User: What is the target, and where does the binder sit?

Model: It is a head-tail adaptor protein from Parvularcula, possibly just one domain of it. The binder, a nanobody, covers several strands and nearby loops that mix charged and hydrophobic side chains. All structures and binding outcomes here are computed predictions, not measurements.

User: Here is the target: MIGELRDEIEILRPHRIVDEGGGYSFGYQSLGTVAARAERKRAARDRTFGAEQLRSRKSFLIRSRDDLIFEMRIVERGQTYRITDIQDQDQTGRFALIEGEEIMQ

And the starting nanobody: QVQLQESGGGLVQAGGSLRLSCKASGITLSKFATTWYRQAPGKERELVALILIDGDPFTVDSVKGRFTISRDNVQNTVYLEMNNLKPEDTAVYYCNAERGRGFLNYWGQGTQVTVSS

Here is the predicted structure of the unmutated complex.
């Protein structure tokens, strides 16, 4: 079961980009891809403005890593997700179960 | 016992400056990503700035050029220098420390920042 990390995700970290003019901007830097088990979750519902907006939700099971924080982003199959939860999957600290919600635009 | 203690908040005139501090005990902040969040009444808590384990800082666009995050490893303290403050910066500011491998996530109690026009 846990050995079935057959999907791939890209992890993005917050990053300051310094330009040659001494200015800077903020964005995201790839930390590369990692093996994951990605699973669809029930779509998020947003009732603002009297209409529902559906945002895709997924969970991603990966091996634990020290640099994993909520402010990172997950890219899977061309879609970007914000992290909404991080859990110790098996209580040994070996695997992280990440819940993500798609961010658009 | 892990404790994050924010300080440096208060009442300040628009255009003024404050420096917030987040002093940690029970953990070493250089092993954590440390984040400042803020929450205004009736609004959701929002990210303001963070400093990663390697010291790489990040601020959101709304405070770019006005706020600077830094970490002092000797003092075990993370700072948020806030310049050119605006009434919309009024909020409770919270310090958060995160480390993924240990699934550790610690919050301070918050410090009030009030910017008068």
């Amino acid at each position: 079961m846990i050995g079935e990390l057959r999907d791939e995700i890209e992890i993005l970290r917050p990053h300051r980009i310094v330009d040659e003019g001494g200015g800077y901007s903020f964005g995201y830097q790839s930390l590369g891809t990692v093996a994951a088990r990605a699973e669809r979750k029930r779509a998020a519902r947003d009732r603002t403005f009297g209409a529902e907006q559906l945002r895709s939700r997924k969970s991603f099971l990966i091996r634990s890593r020290d640099d994993l924080i909520f402010e990172m982003r997950i890219v899977e199959r061309g879609q970007t997700y914000r992290i909404t939860d991080i859990q110790d999957q098996d209580q040994t600290g070996r695997f992280a179960l990440i819940e993500g919600e798609e961010i658009m635009q | 016992q892990v404790q994050l203690q924010e300080s440096g908040g208060g009442l300040v005139q628009a255009g003024g400056s404050l420096r917030l501090s987040c002093k940690a005990s029970g953990i070493t902040l250089s092993k954590f990503a440390t984040t400042w969040y803020r929450q205004a009444p009736g609004k959701e808590r929002e990210l303001v700035a963070l400093i990663l384990i390697d010291g790489d800082p990040f601020t959101v666009d709304s405070v770019k050029g006005r706020f600077t995050i830094s970490r002092d490893n000797v003092q075990n303290t993370v700072y948020l220098e806030m310049n050119n403050l605006k009434p919309e910066d009024t909020a409770v500011y919270y310090c958060n420390a995160e480390r993924g491998r240990g699934f550790l996530n610690y919050w301070g109690q918050g410090t009030q920042v009030t910017v008068s026009s």

Numbering runs sequentially along each chain, without an antibody scheme. Each mutant is made from the incumbent, the best design so far, and compared with it. What does D54L/P57R do?

Model: Predicted affinity falls sharply, and no reliable pose emerges. In CDR2, D54 forms a salt bridge with target R13, and P57 rests against target R16. Leucine removes the charge pairing, while arginine puts like charges together, so either could be responsible.

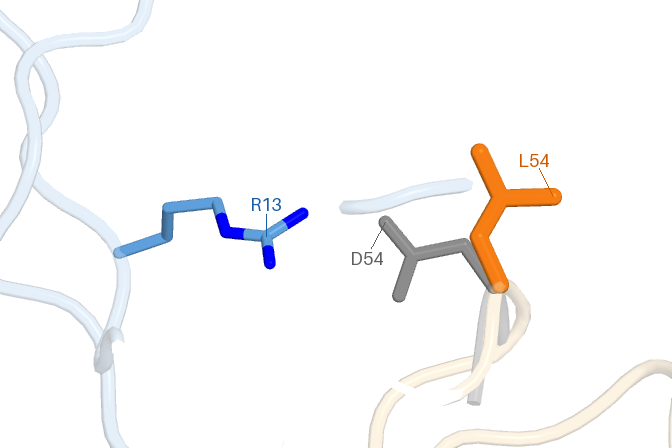
D54L is overlaid on the earlier pose near target R13, with old side chains gray, new ones orange and target residues blue. Throughout, dashed lines are the polar contacts of just the one model drawn; the description keeps to bonds found in a majority of the models.

User: What about G100Y, in CDR3?

Model: Predicted affinity drops steeply. The backbone of G100 hydrogen-bonds to the backbone of target D66 and L68. With tyrosine the pose is uncertain; the ring may obstruct that close approach.

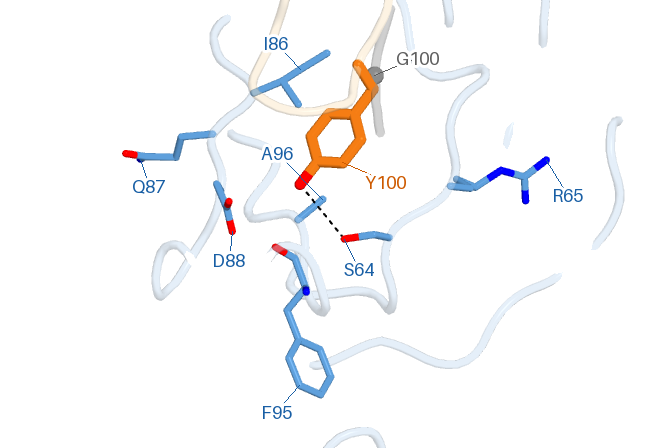
G100Y is shown with target S64, R65, I86, Q87, D88, F95 and A96.

User: And G100N?

Model: Again predicted affinity falls far, without a dependable pose. Even a modest polar side chain fails here, suggesting that the loop needs glycine's minimal size or backbone freedom.

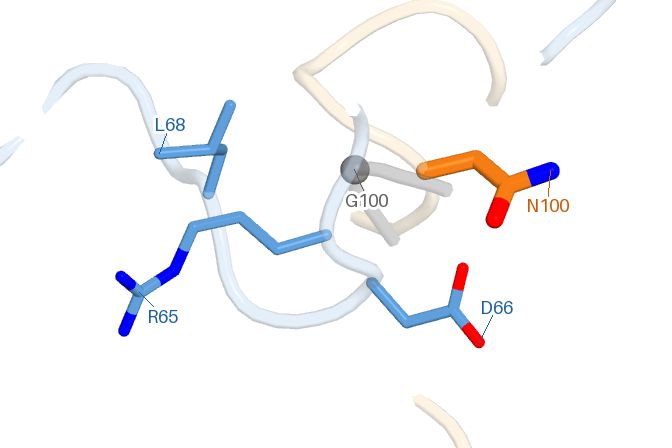
G100N is shown with target R65, D66 and L68.

User: How does D54E/D56I fare?

Model: Predicted affinity falls heavily, and the placement becomes unclear. Both aspartates pair with target R13, and D56 also hydrogen-bonds to target H15. Glutamate keeps the charge at a longer reach, while isoleucine can make neither polar interaction. Their effects cannot be separated.

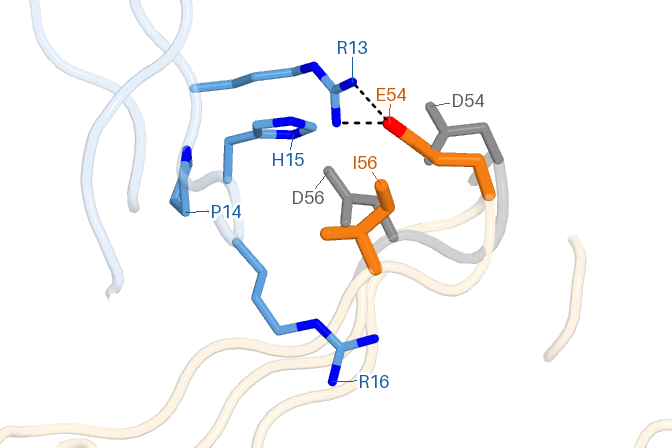
D54E/D56I is shown with target R13, P14, H15 and R16.

User: What happens with L52F/R101G?

Model: Predicted affinity rises, making this the incumbent. In CDR2, L52 touches target R13, whereas F52 also reaches P14 and I69, nonpolar partners suited to a ring. In CDR3, G101 gives up arginine's salt bridge to target D66 but keeps the backbone hydrogen bond to target R65. Elsewhere, binder I53 meets target D66, and binder D56 loses its bond to target H15. Broader packing may outweigh the losses, though neither mutation is tested alone.

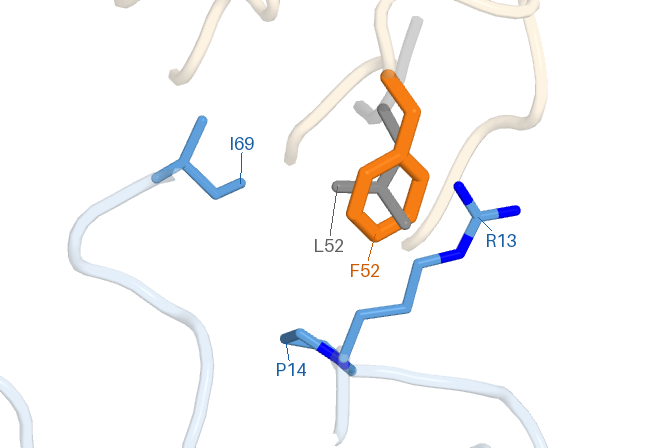
L52F is shown with target R13, P14 and I69.

User: And F58V/R99H?

Model: There is a large fall in predicted affinity, with no trustworthy pose. F58 in CDR2 lies against target P14, H15 and F26, and R99 in CDR3 forms a salt bridge with target D66. Shrinking the former while largely neutralizing the latter may remove too much at once.

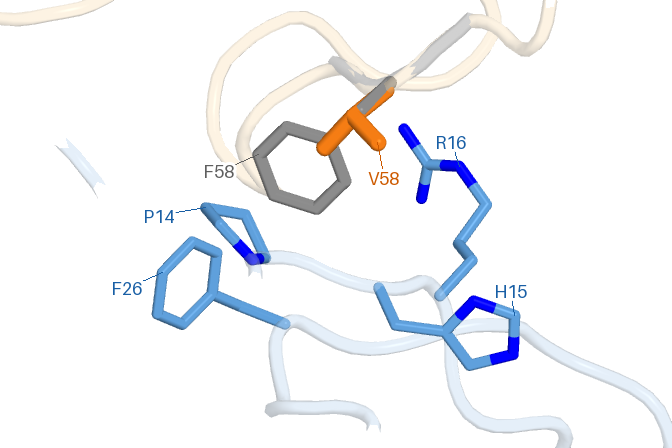
F58V is overlaid on the earlier pose near target P14, H15, R16 and F26.

User: What does F52T/R99F give?

Model: Predicted affinity plunges, and the pose is unresolved. Threonine probably cannot span target R13, P14 and I69 as F52 does, and phenylalanine at 99 offers no polar partner for target D66. Either could matter.

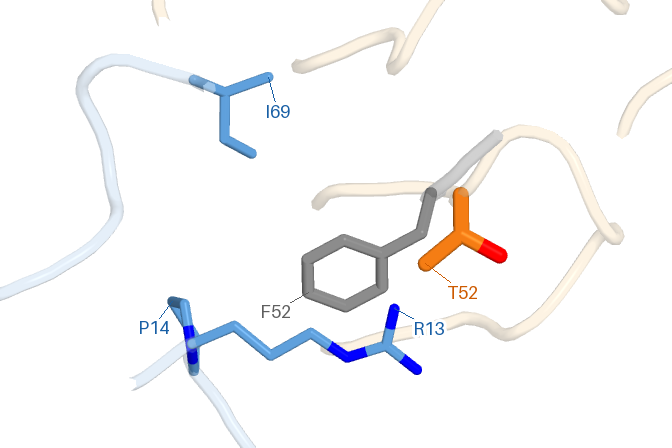
F52T is overlaid on the earlier pose near target R13, P14 and I69.

User: How about L50Y/D56T?

Model: This mutant falls far in predicted affinity and has no convincing pose. L50 in CDR2 sits against target I69, where tyrosine may be too bulky, and threonine cannot replace the salt bridge from D56 to target R13.

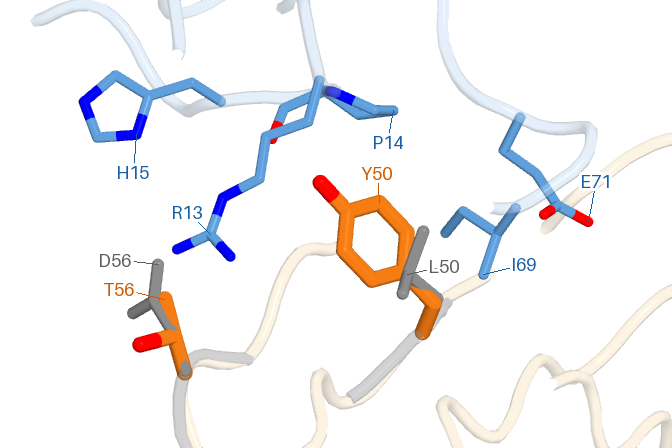
L50Y/D56T is overlaid on the earlier pose near target R13, P14, H15, I69 and E71.

User: And T35R/F103H?

Model: Predicted affinity falls sharply, leaving the pose in doubt. T35 in CDR1 only grazes target E71, and a long arginine may not fit there. F103 in CDR3 nestles among target I86, Q87, D88, G93 and A96, a patch that may suit the more polar histidine poorly.

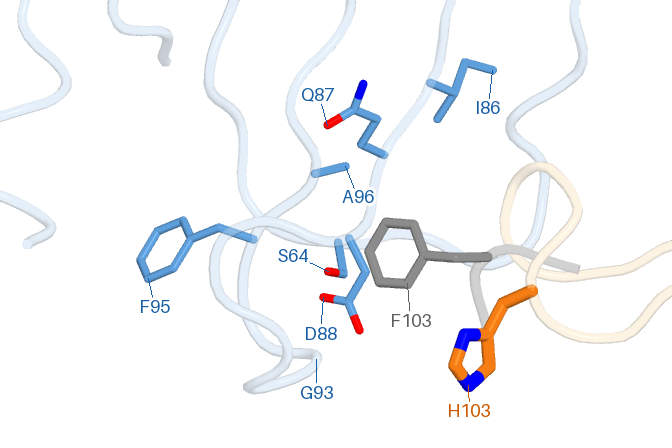
F103H is shown with target S64, I86, Q87, D88, G93, F95 and A96.

User: What comes of A33S/R99Y?

Model: Predicted affinity is much lower, and no pose is credible. A33 in CDR1 contacts target I69, so serine brings a hydroxyl to a greasy surface. Tyrosine at 99 forfeits the salt bridge to target D66. The blame could lie with either.

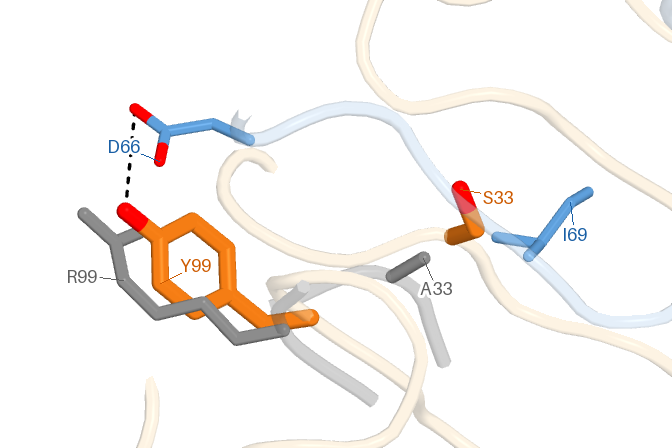
A33S/R99Y is shown with target D66 and I69.

User: What about G100F?

Model: Predicted affinity falls steeply, although a pose survives. F100 leans on target R65 and D66 and keeps the backbone bond to D66, while the bond to target L68 shifts to binder G101. Binder A33 loses target I69, and binder D61 loses contacts with target S25 and F26. The ring seems to fit only by disturbing the wider interface.

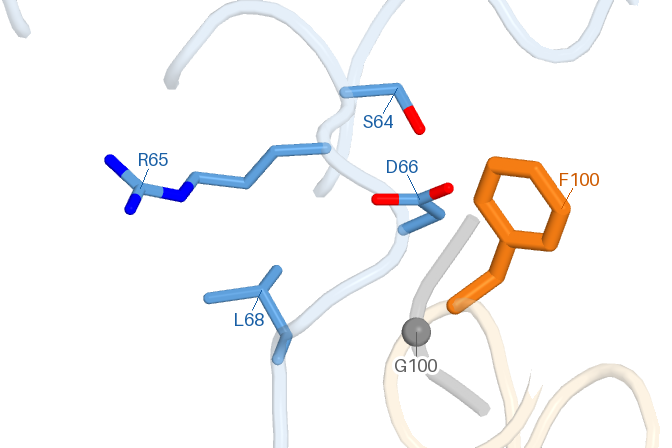
G100F is shown with target S64, R65, D66 and L68.

User: And R99H/G102R?

Model: Predicted affinity rises, and this becomes the incumbent. H99 still touches target D66 without the salt bridge, and position 102 has no lasting target contact before or after. Binder F103 adds target S64, binder L47 regains target E71, and the like-charge approach of binder E98 to E71 disappears. Binder G100 loses its bond to target L68. The loop may settle more favorably, but neither mutation can claim the credit alone.

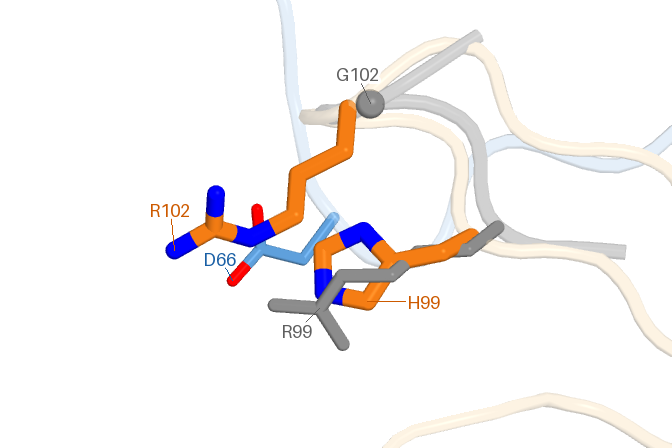
R99H/G102R is shown with target D66.

User: How does F58W/T59L do?

Model: Predicted affinity falls. W58 keeps target P14, H15 and F26 and adds a hydrogen bond to the backbone of target G27, but loses R16. Position 59 trades its hydrogen bond with target R16 for packing against F26. Binder D61 loses its hold on target F26, and binder E98 nears target E71 again. The added bulk may displace useful contacts.

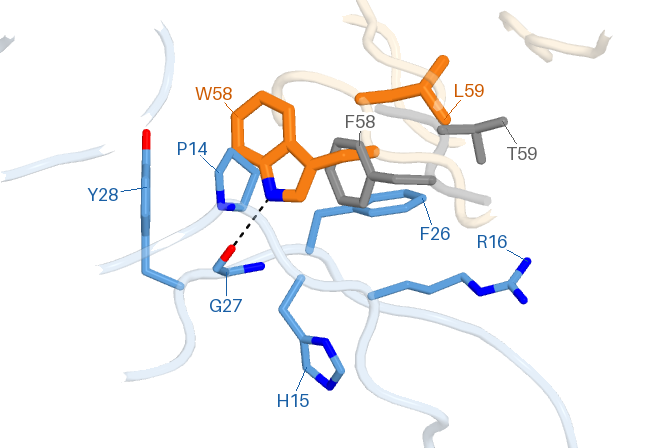
F58W/T59L is shown with target P14, H15, R16, F26, G27 and Y28.

User: What about H99R/G101R?

Model: Predicted affinity drops a long way. R99 restores a salt bridge to target D66, and R101 lies against D66 while retaining its backbone bond to target R65. However, binder F103 loses target S64, and binder E98 approaches target E71. The contacts do not fully explain so large a fall, though crowding arginines beside binder R102 may contribute.

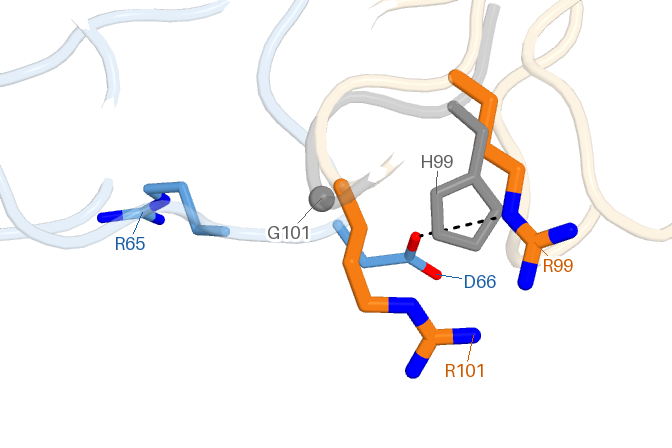
H99R/G101R is shown with target R65 and D66.

User: And G100M/F103M?

Model: Predicted affinity falls greatly, with no secure pose. Methionine adds bulk where G100 meets the backbone of target D66, and replaces the flat F103 ring near target I86 and A96 with a flexible chain. Earlier results make position 100 a sufficient suspect.

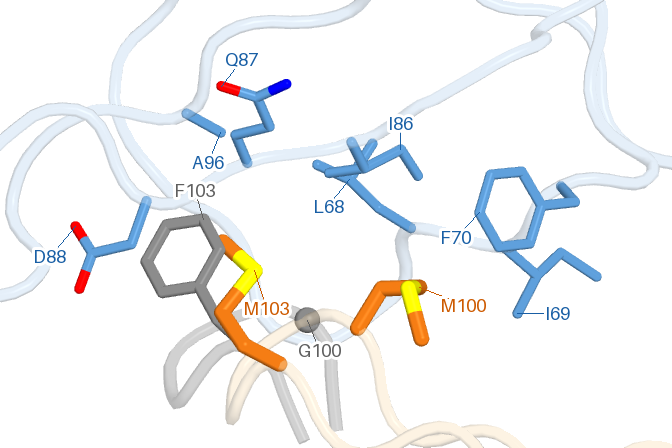
G100M/F103M is shown with target L68, I69, F70, I86, Q87, D88 and A96.

User: What does L50V/G100R do?

Model: Predicted affinity tumbles, and the pose cannot be trusted. Valine shortens the side chain touching target I69 and E71, but its effect is hard to judge because arginine replaces the glycine bonded to target D66.

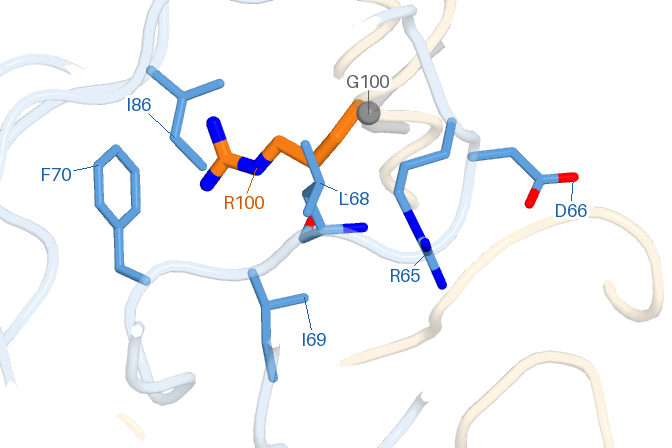
G100R is shown with target R65, D66, L68, I69, F70 and I86.

User: And F58V alone?

Model: Predicted affinity rises, giving a new incumbent. V58 keeps target P14, H15 and F26 while releasing R16. Binder L50 regains target P14 and binder D56 recovers its hydrogen bond to target H15, though binder I53 leaves target D66. The smaller side chain may let CDR2 sit closer. V58 and H99 fare badly together in the earlier mutant lacking R102, so the background evidently matters.

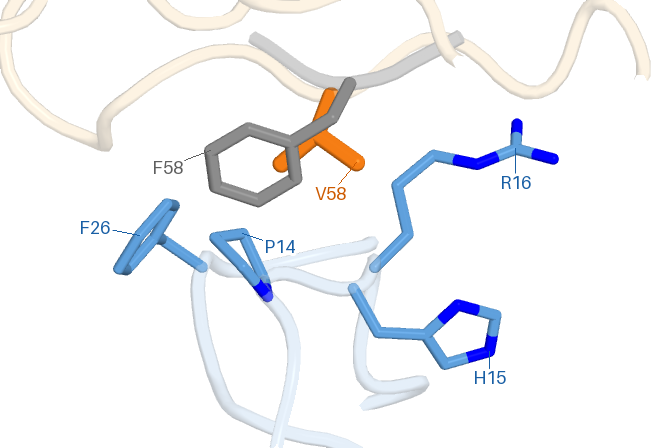
F58V is shown with target P14, H15, R16 and F26.

User: Which design is best overall?

Model: This incumbent, carrying L52F/F58V/R99H/G101 in place of R101/G102R. Its modelled interface is confident, and its predicted affinity is far above the start.

Its sequence is: QVQLQESGGGLVQAGGSLRLSCKASGITLSKFATTWYRQAPGKERELVALIFIDGDPVTVDSVKGRFTISRDNVQNTVYLEMNNLKPEDTAVYYCNAEHGGRFLNYWGQGTQVTVSS

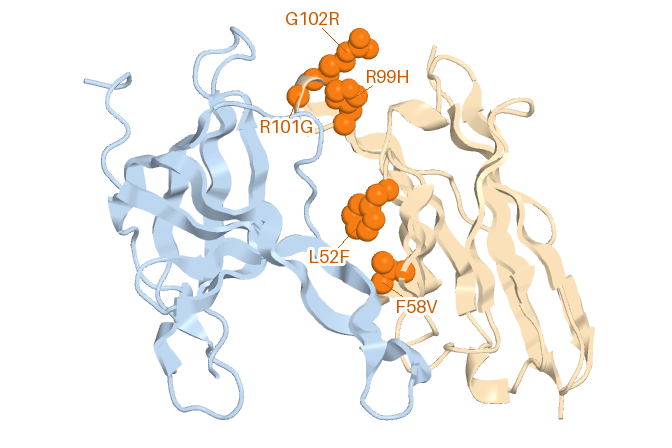
The final complex has the target in pale blue, the binder in pale orange and side chains differing from the start as orange spheres.

User: What does this target want from a binder?

Model: The predictions favor hydrophobic coverage of target P14, F26 and I69, supplied by binder A33, L47, L50, F52 and a compact V58. They favor phenylalanine at binder 103 near target I86 and A96, and an acidic D56 facing target R13, H15 and R16. Binder Y37, D61, K64 and E98 add hydrogen bonds to target E71, F26, Y24 and F70, respectively.

Along target R65 and D66, they favor backbone pairing through binder G100 and G101, with H99 and R102 alongside. Any side chain tried at 100 is best avoided, as is restoring both arginines at 99 and 101. More tentatively, since the evidence comes from paired mutations, they disfavor removing the CDR2 acids or enlarging positions 58 and 59.